A surface crowded with carboxylates poses a chemical problem: a binder must cover its nonpolar patches without stranding the surrounding charges away from water. The target here, a YecA family protein from Chromatiales, has such a site, with leucine, valine and methionine set among aspartates and glutamates. The binder is a helical miniprotein of 94 residues. All structures and outcomes below are predicted by computation, and none is measured.

Target sequence: MMDFDAVDAAFARAGADTDAAEGHGTLCGMLSINAALPVEDWFRELLPEAEDRAAAEARKDLGSLFEETRAQLNDPNLGFDLLLPEDDEALARRVEALGLWCQGFLYGLSVCGVREGDPLPEDCAEIVRDLADIASTGFEVEQDEQNESAYNEIVEYVRVGVMLVNEELQPMKAPPRLQ

Starting binder sequence: MDADDFEAELEREFESLMRRVRRYRREFRRESTREDSDDDDEEEEIRYIKRELLRLLARLFASSGSIFDYFGSRSAFRRWAARLIASFRRAFRR

In silico complex, binder last:
């Protein structure tokens, strides 16, 4: 996965108002609905038209992130990671980014067709509600070991939940007869 | 949930998952056409296992007991999950 600061700089050079966490979350939400998503649809949601060479080159970097993210979501070994600030960054910064990531994911789901009130599989609906809570509540956090542990648990829950939503929303070739 | 109850629940869920995977594999092969596209069938089996494993992991996180207390860290949990996936993939080759 590209480094968070490198991706964040690429968004800035491309003229985006969003940061790398929110942009990556949006991508994951859009891909969960539409696995065949064209990269230009993601760009259209987050970026103005490219006006110069620096913006066009930044879009190439973001295109690499797009393809890596799609591959990670489809990884049979659960190799997907949220794009968040490094573990040595201040906890308050990481918590804020996690909230923005979840906000982006929910936005991506809505843009690609999940509407308020549309039925979701029960486990998806539960995860989506939890992500909404994370996005809206925010942590008032002091830097200590308990809060570091809580952050890591929440990040791992979001990672697992996002992969599950992605799988549940994709059609299967044939339903299994196992139940 | 204390560590003993968590481990017992994990073992039950793992055994249930393995039974479902074996049954799915038998039923899917029985319904497969004689014009084998074994790569497509294997891909669907892998997706089924991935989905079921993710459901198990999500339930473990939803329990009130801290999953990281049992595994000790996020890294330890991820290594355990990776070993579990590798075990499932080896089973498909047999």
């Amino acid at each position: 996965m590209m480094d968070f600061d490198a991706v964040d700089a690429a968004f800035a050079r491309a003229g985006a108002d969003t940061d790398a966490a929110e942009g990556h979350g949006t991508l994951c939400g859009m891909l969960s609905i539409n696995a065949a998503l064209p990269v230009e649809d993601w760009f259209r949601e987050l970026l103005p038209e490219a006006e110069d060479r620096a913006a066009a080159e930044a879009r190439k970097d973001l295109g690499s992130l797009f393809e890596e993210t799609r591959a990670q979501l489809n990884d049979p070994n659960l190799g997907f990671d949220l794009l968040l600030p490094e573990d040595d960054e201040a906890l308050a910064r990481r918590v804020e980014a996690l909230g923005l990531w979840c906000q982006g994911f929910l936005y991506g789901l809505s843009v690609c067709g999940v509407r308020e009130g549309d039925p979701l599989p029960e486990d998806c609906a539960e995860i989506v509600r939890d992500l909404a809570d994370i996005a809206s509540t925010g942590f008032e956090v002091e830097q200590d070991e308990q809060n570091e542990s809580a952050y890591n648990e929440i990040v791992e829950y979001v990672r697992v939940g996002v992969m599950l939503v992605n799988e549940e929303l994709q059609p299967m070739k044939a339903p299994p007869r196992l139940q | 949930m204390d560590a003993d109850d968590f481990e017992a629940e994990l073992e039950r869920e793992f055994e249930s998952l393995m039974r479902r995977v074996r049954r799915y594999r038998r039923e899917f092969r029985r319904e497969s056409t004689r014009e084998d596209s074994d790569d497509d069938d294997e891909e669907e089996e892998i997706r089924y296992i991935k989905r079921e494993l993710l459901r198990l992991l999500a339930r473990l996180f939803a329990s009130s007991g801290s999953i990281f207390d049992y595994f000790g860290s996020r890294s330890a949990f991820r290594r355990w999950a990776a070993r579990l996936i590798a075990s499932f993939r080896r089973a498909f080759r047999r």

Each variant is made from, and compared with, the best design so far. Substitutions always belong to the binder.

## Variant 1

Problem: Y24 rests on target P176, and F68 on target N152, E153 and E156. K50, in helix 2, pairs with target E167 and hydrogen-bonds to the backbone of L73 and D75. What do Y24T, K50E and F68Y do together?

Solution: The variant is far inferior by the score, with no reliable pose. K50E plausibly sets a carboxylate against E167 and the backbone carbonyls, though the other substitutions may contribute.

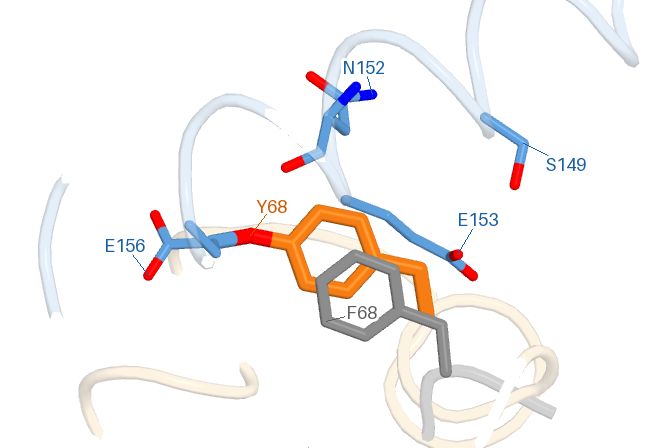
F68Y near target S149, N152, E153 and E156, with the old side chain gray, the new one orange and target residues blue. Throughout, dashed lines are the polar contacts of just the one model drawn; the description keeps to bonds found in a majority of the models.

## Variant 2

Problem: In helix 2, E44 hydrogen-bonds to the backbone of target K173. R51 bonds to that of target E167 and lies against E168 and M172. How does E44S with R51E fare?

Solution: By the score it is greatly inferior, and its placement is uncertain. A negative charge at 51 probably repels the neighboring target glutamates, but it is not tested alone.

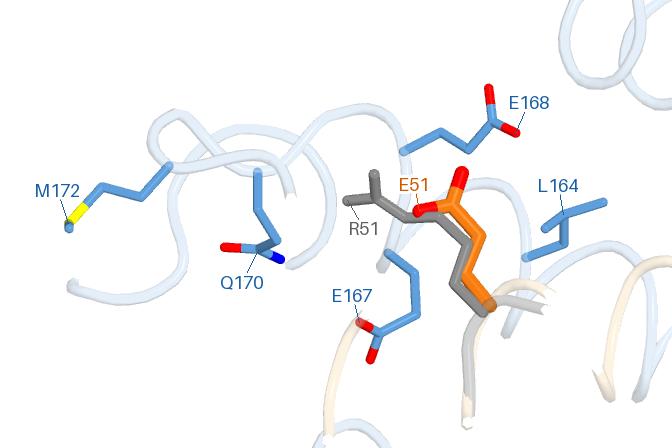
R51E beside target L164, E167, E168, Q170 and M172.

## Variant 3

Problem: E44 both packs against target K173 and bonds to its backbone. What follows from E44A alone?

Solution: The score is essentially unchanged, and E44 stays. Alanine only grazes target M172 and K173, so the hydrogen bond seems dispensable. That points toward R51E as the trouble in the previous variant.

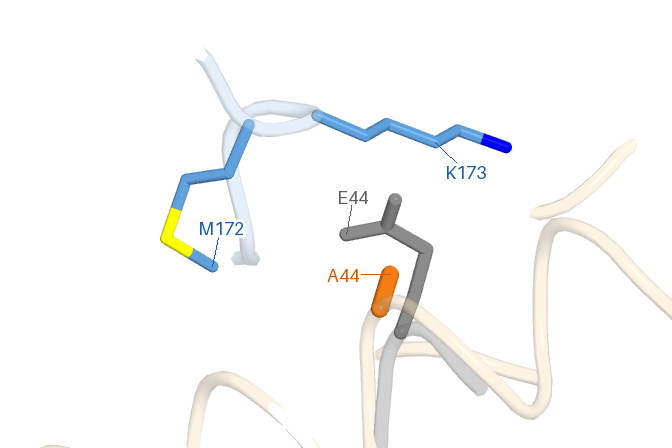
E44A next to target M172 and K173.

## Variant 4

Problem: R20, in helix 1, has no lasting target contact, while L54, in helix 2, nestles among target L78, V160, M163 and L164. What is the effect of R20V with L54A?

Solution: This pair is much inferior by the score and yields no trustworthy complex. Alanine likely leaves the nonpolar patch underfilled, although R20V could also affect the fold.

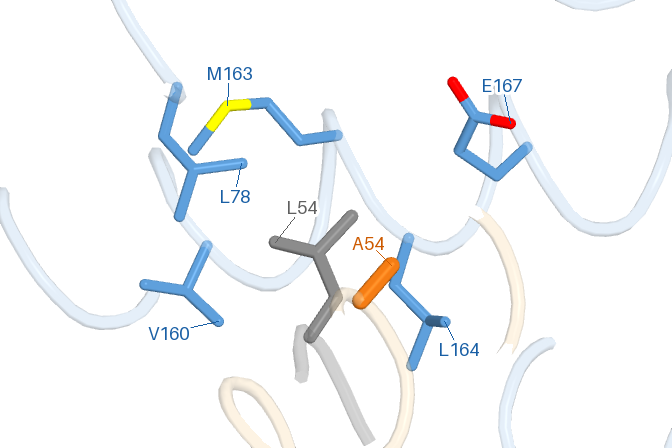
L54A, overlaid on the earlier pose, with target L78, V160, M163, L164 and E167.

## Variant 5

Problem: Y24 touches target P176, and L57 touches target V160. R78, in helix 4, forms salt bridges with target D81 and E156, close to R159. Where do Y24F, L57G and R78K lead?

Solution: They lead to a far inferior score and no dependable pose. Glycine removes a nonpolar contact and tends to loosen helices, while lysine spans carboxylates less readily than arginine. Either could matter.

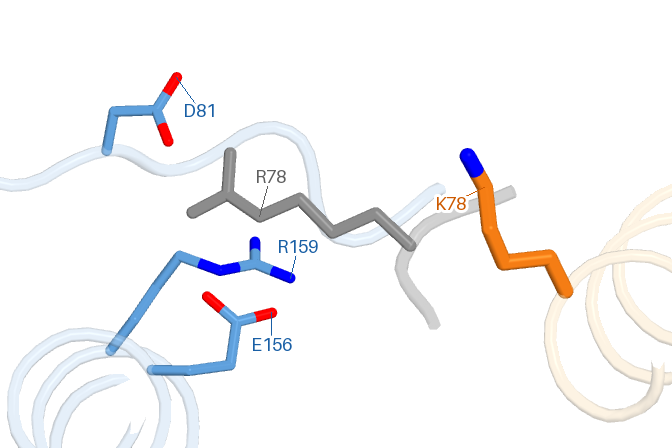
R78K, overlaid on the earlier pose, with target D81, E156 and R159.

## Variant 6

Problem: R89, in helix 4, just brushes target P76 and N77. What does R89V change?

Solution: The two designs score about level, so R89 remains. Valine makes no persistent contact, and binder R23 and I85 lose their packing on target L178 and N77, respectively. These peripheral contacts appear to count for little.

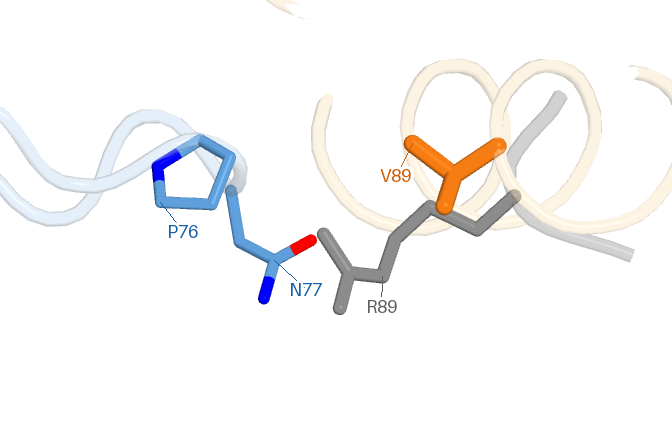
R89V near target P76 and N77.

## Variant 7

Problem: V21 has no stable target contact, L53 leans on target L78, and L54 covers the nonpolar patch. How do V21I, L53S and L54A perform?

Solution: The result is markedly inferior by the score, without a credible pose. Both variants containing L54A have now fared this way, which suggests a need for leucine's bulk, though neither isolates it.

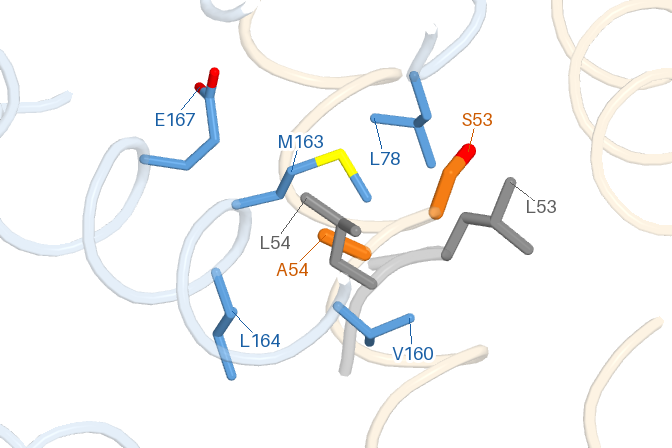
L54A and L53S with target L78, V160, M163, L164 and E167.

## Variant 8

Problem: Loop residue E31 skims target R177. R55, in helix 2, pairs with target D123 and E168 and packs against L164. What comes of E31D with R55K?

Solution: The score hardly moves, and neither substitution is kept. D31 makes no lasting contact. K55 loses D123 but retains E168 and L164, so a positive tip on a long chain may be enough here.

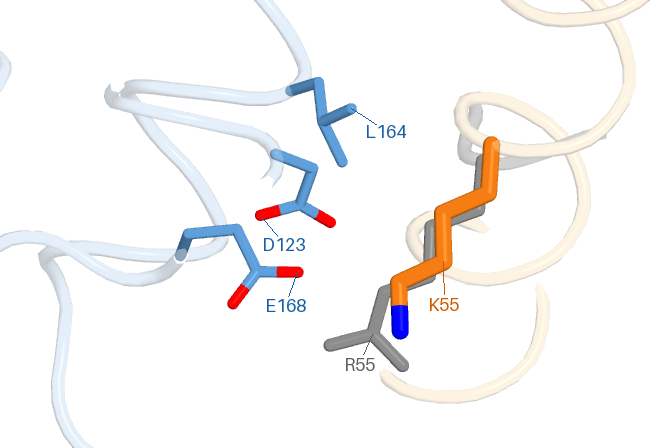
R55K with target D123, L164 and E168.

## Variant 9

Problem: F68, in helix 3, lies across target N152, E153 and E156. How does F68L compare?

Solution: It is superior by the score and becomes the best design so far. Leucine keeps the same neighbors, and its backbone now hydrogen-bonds to E153. Binder F28 and I85 also gain packing on target P175 and P76, respectively. The smaller side chain may let the backbone settle closer to the carboxylate.

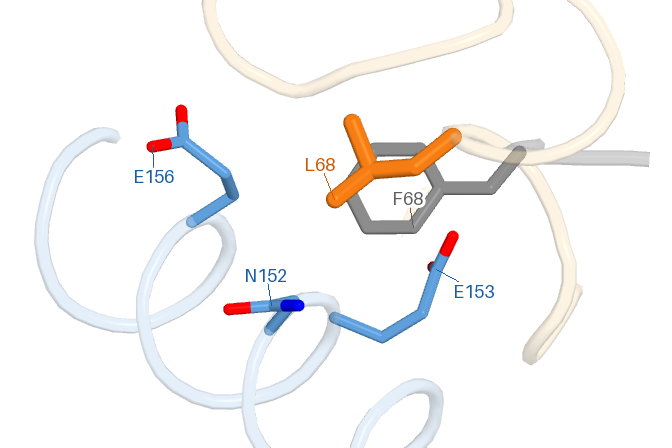
F68L against target N152, E153 and E156.

## Variant 10

Problem: In helix 2, A58 lightly touches target Y157, V160 and L164, while F61 rests on target E153, E156 and Y157. What happens with A58V and F61R?

Solution: The score marks this variant as far inferior, and no pose is convincing. Arginine might suit the glutamates, but it gives up the aromatic surface against Y157, and valine may crowd a tight space.

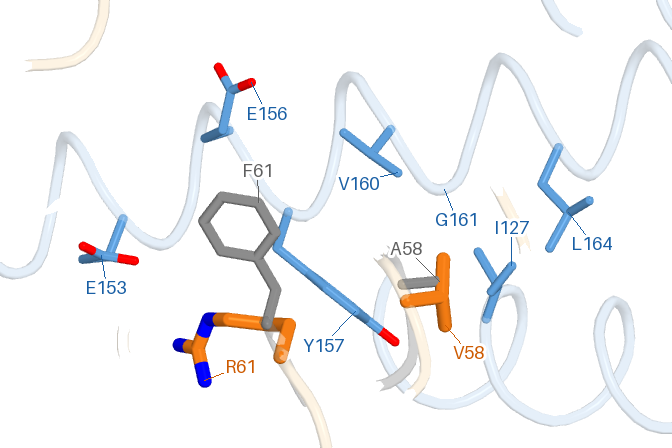
F61R and A58V with target I127, E153, E156, Y157, V160, G161 and L164.

## Variant 11

Problem: Neither L17, in helix 1, nor D39, in helix 2, keeps in contact with the target. What do L17I and D39E do?

Solution: Together they are superior by the score, and both are carried forward. Neither new residue makes a lasting target contact, so the interface does not explain the gain. Glutamate's greater liking for helices is one possibility.

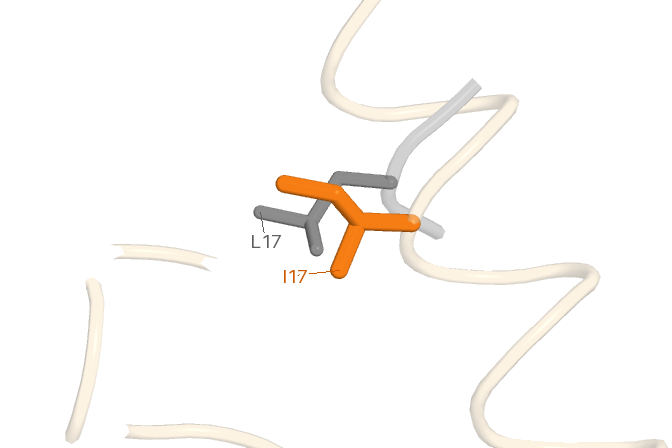
L17I, with no target residue close enough to be drawn.

## Variant 12

Problem: In helix 4, I85 packs against target P76 and N77, while F88 and F92 have no regular target partner. How do I85N, F88I and F92A fare?

Solution: This variant proves superior by the score, and all three join the best design so far. N85 hydrogen-bonds to the backbone of P76, and the backbone of binder S66 gains a bond to target E153. An amide plausibly suits the exposed target loop, but I88 and A92, still out of contact, may share the credit.

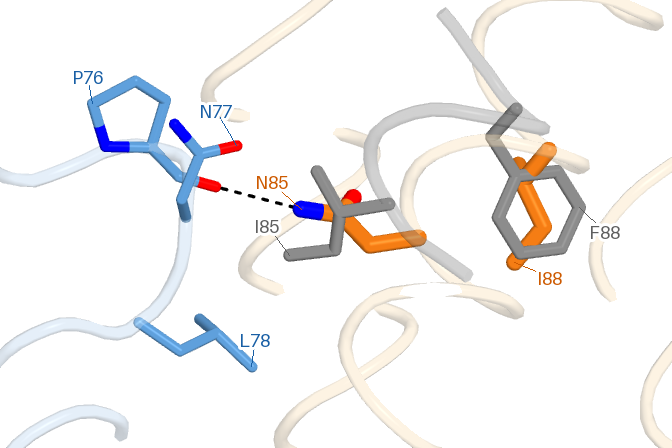
I85N and F88I near target P76, N77 and L78.

## Variant 13

Problem: A58 still grazes the nonpolar patch, F61 lies on target E153, E156 and Y157, and A82, in helix 4, lacks a steady contact. What results from A58V and F61R with A82R?

Solution: The design is inferior by a wide margin in the score. V58 packs on target V160 and R82 on target N77. R61 keeps only Y157, forming no salt bridge, and binder S66 loses its backbone bond to E153. The pair shared with variant 10 is the likely cause.

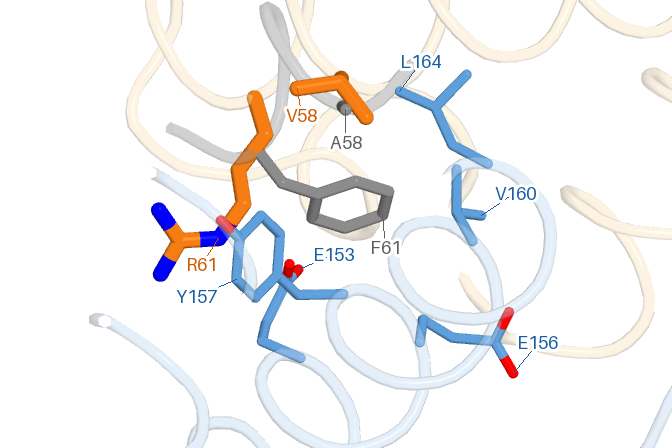
F61R and A58V with target E153, E156, Y157, V160 and L164.

## Variant 14

Problem: R47, in helix 2, pairs with target E167 and bonds to the backbone of P171. R51 bonds to the backbone of E167, and F61 covers target E153, E156 and Y157. What do R47W, R51Y and F61H bring?

Solution: By the score, the variant is inferior. W47 and Y51 hydrogen-bond to target E167 and E168, respectively, while H61 keeps E156 and Y157. Binder L54 loses V160, R55 loses its salt bridge to E168, and S66 its backbone bond to E153; binder D69 also nears the like-charged E153. Neutral rings probably complement this acidic surface less well than arginines do.

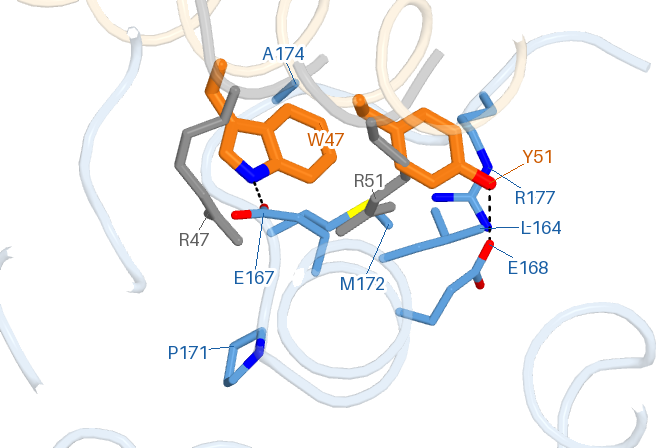
R51Y and R47W with target L164, E167, E168, P171, M172, A174 and R177.

## Variant 15

Problem: F28, in helix 1, rests on target K173, L57 touches target V160, and loop residue G65 barely reaches target E153. How do F28D, L57M and G65V compare?

Solution: The score is about the same, and none is adopted. D28 pairs with target R177, M57 reaches L78 as well as V160, and V65 stays marginal. Binder E43 also gains a salt bridge to K173. Methionine seems to preserve leucine's role, and the added contacts bring no net benefit.

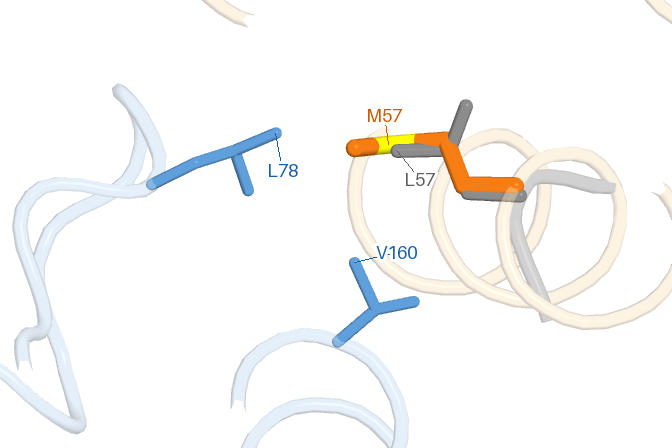
L57M with target L78 and V160.

## Variant 16

Problem: L54 sits in the nonpolar patch. In helix 3, the backbones of I67 and L68 bond to target E153, and L68 also packs on N152 and E156. What follows from L54W, I67N and L68Y?

Solution: The outcome is far inferior by the score, with no secure pose. Tryptophan may overfill the patch, and tyrosine restores bulk where leucine scored better than phenylalanine. Their effects cannot be separated from that of I67N.

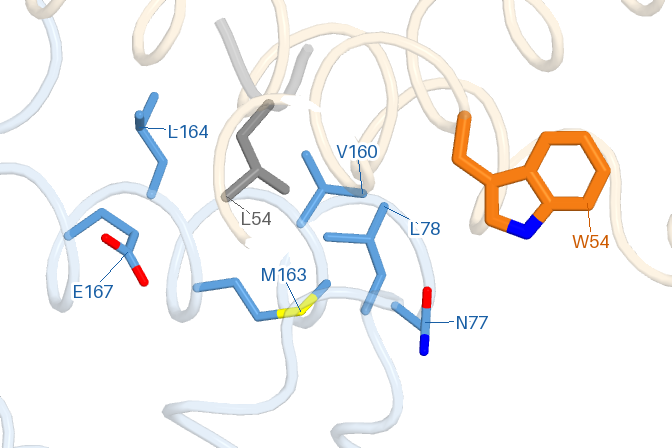
L54W, overlaid on the earlier pose, with target N77, L78, V160, M163, L164 and E167.

## What the target asks for

The overall best is variant 12, carrying L17I, D39E, F68L, I85N, F88I and F92A. It is far superior to the start by the score, and its interface is predicted with confidence.

Final binder sequence: MDADDFEAELEREFESIMRRVRRYRREFRRESTREDSDEDDEEEEIRYIKRELLRLLARLFASSGSILDYFGSRSAFRRWAARLNASIRRAARR

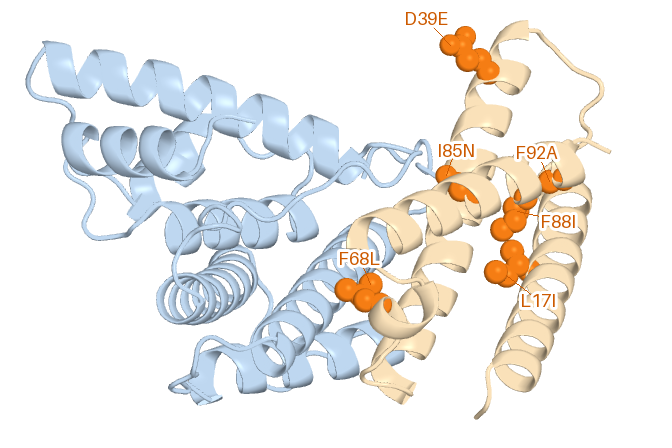
The final complex, with the target pale blue, the binder pale orange and side chains that differ from the start as orange spheres.

The predictions favor a nonpolar center on helix 2: leucine at 54 against target L78, V160, M163 and L164, leucine or methionine at 57, and small A58 beside aromatic F61. Around it they favor positive side chains, with binder R47, K50, R51 and R55 facing target E167, E168 and D123, and binder R74 and R78 facing target D87, D81 and E156. Lysine appears to serve at 55, and position 44 tolerates alanine.

Leucine is preferred to phenylalanine at 68, where the binder backbone meets target E153, and this is the only gain traced to a single substitution. Asparagine at 85 appears to suit the backbone of target P76. On the evidence of combined substitutions, the predictions argue against acids at 50 or 51, aromatics in place of R47 and R51, a much smaller or larger residue at 54, glycine at 57, tyrosine at 68, and valine at 58 together with arginine at 61.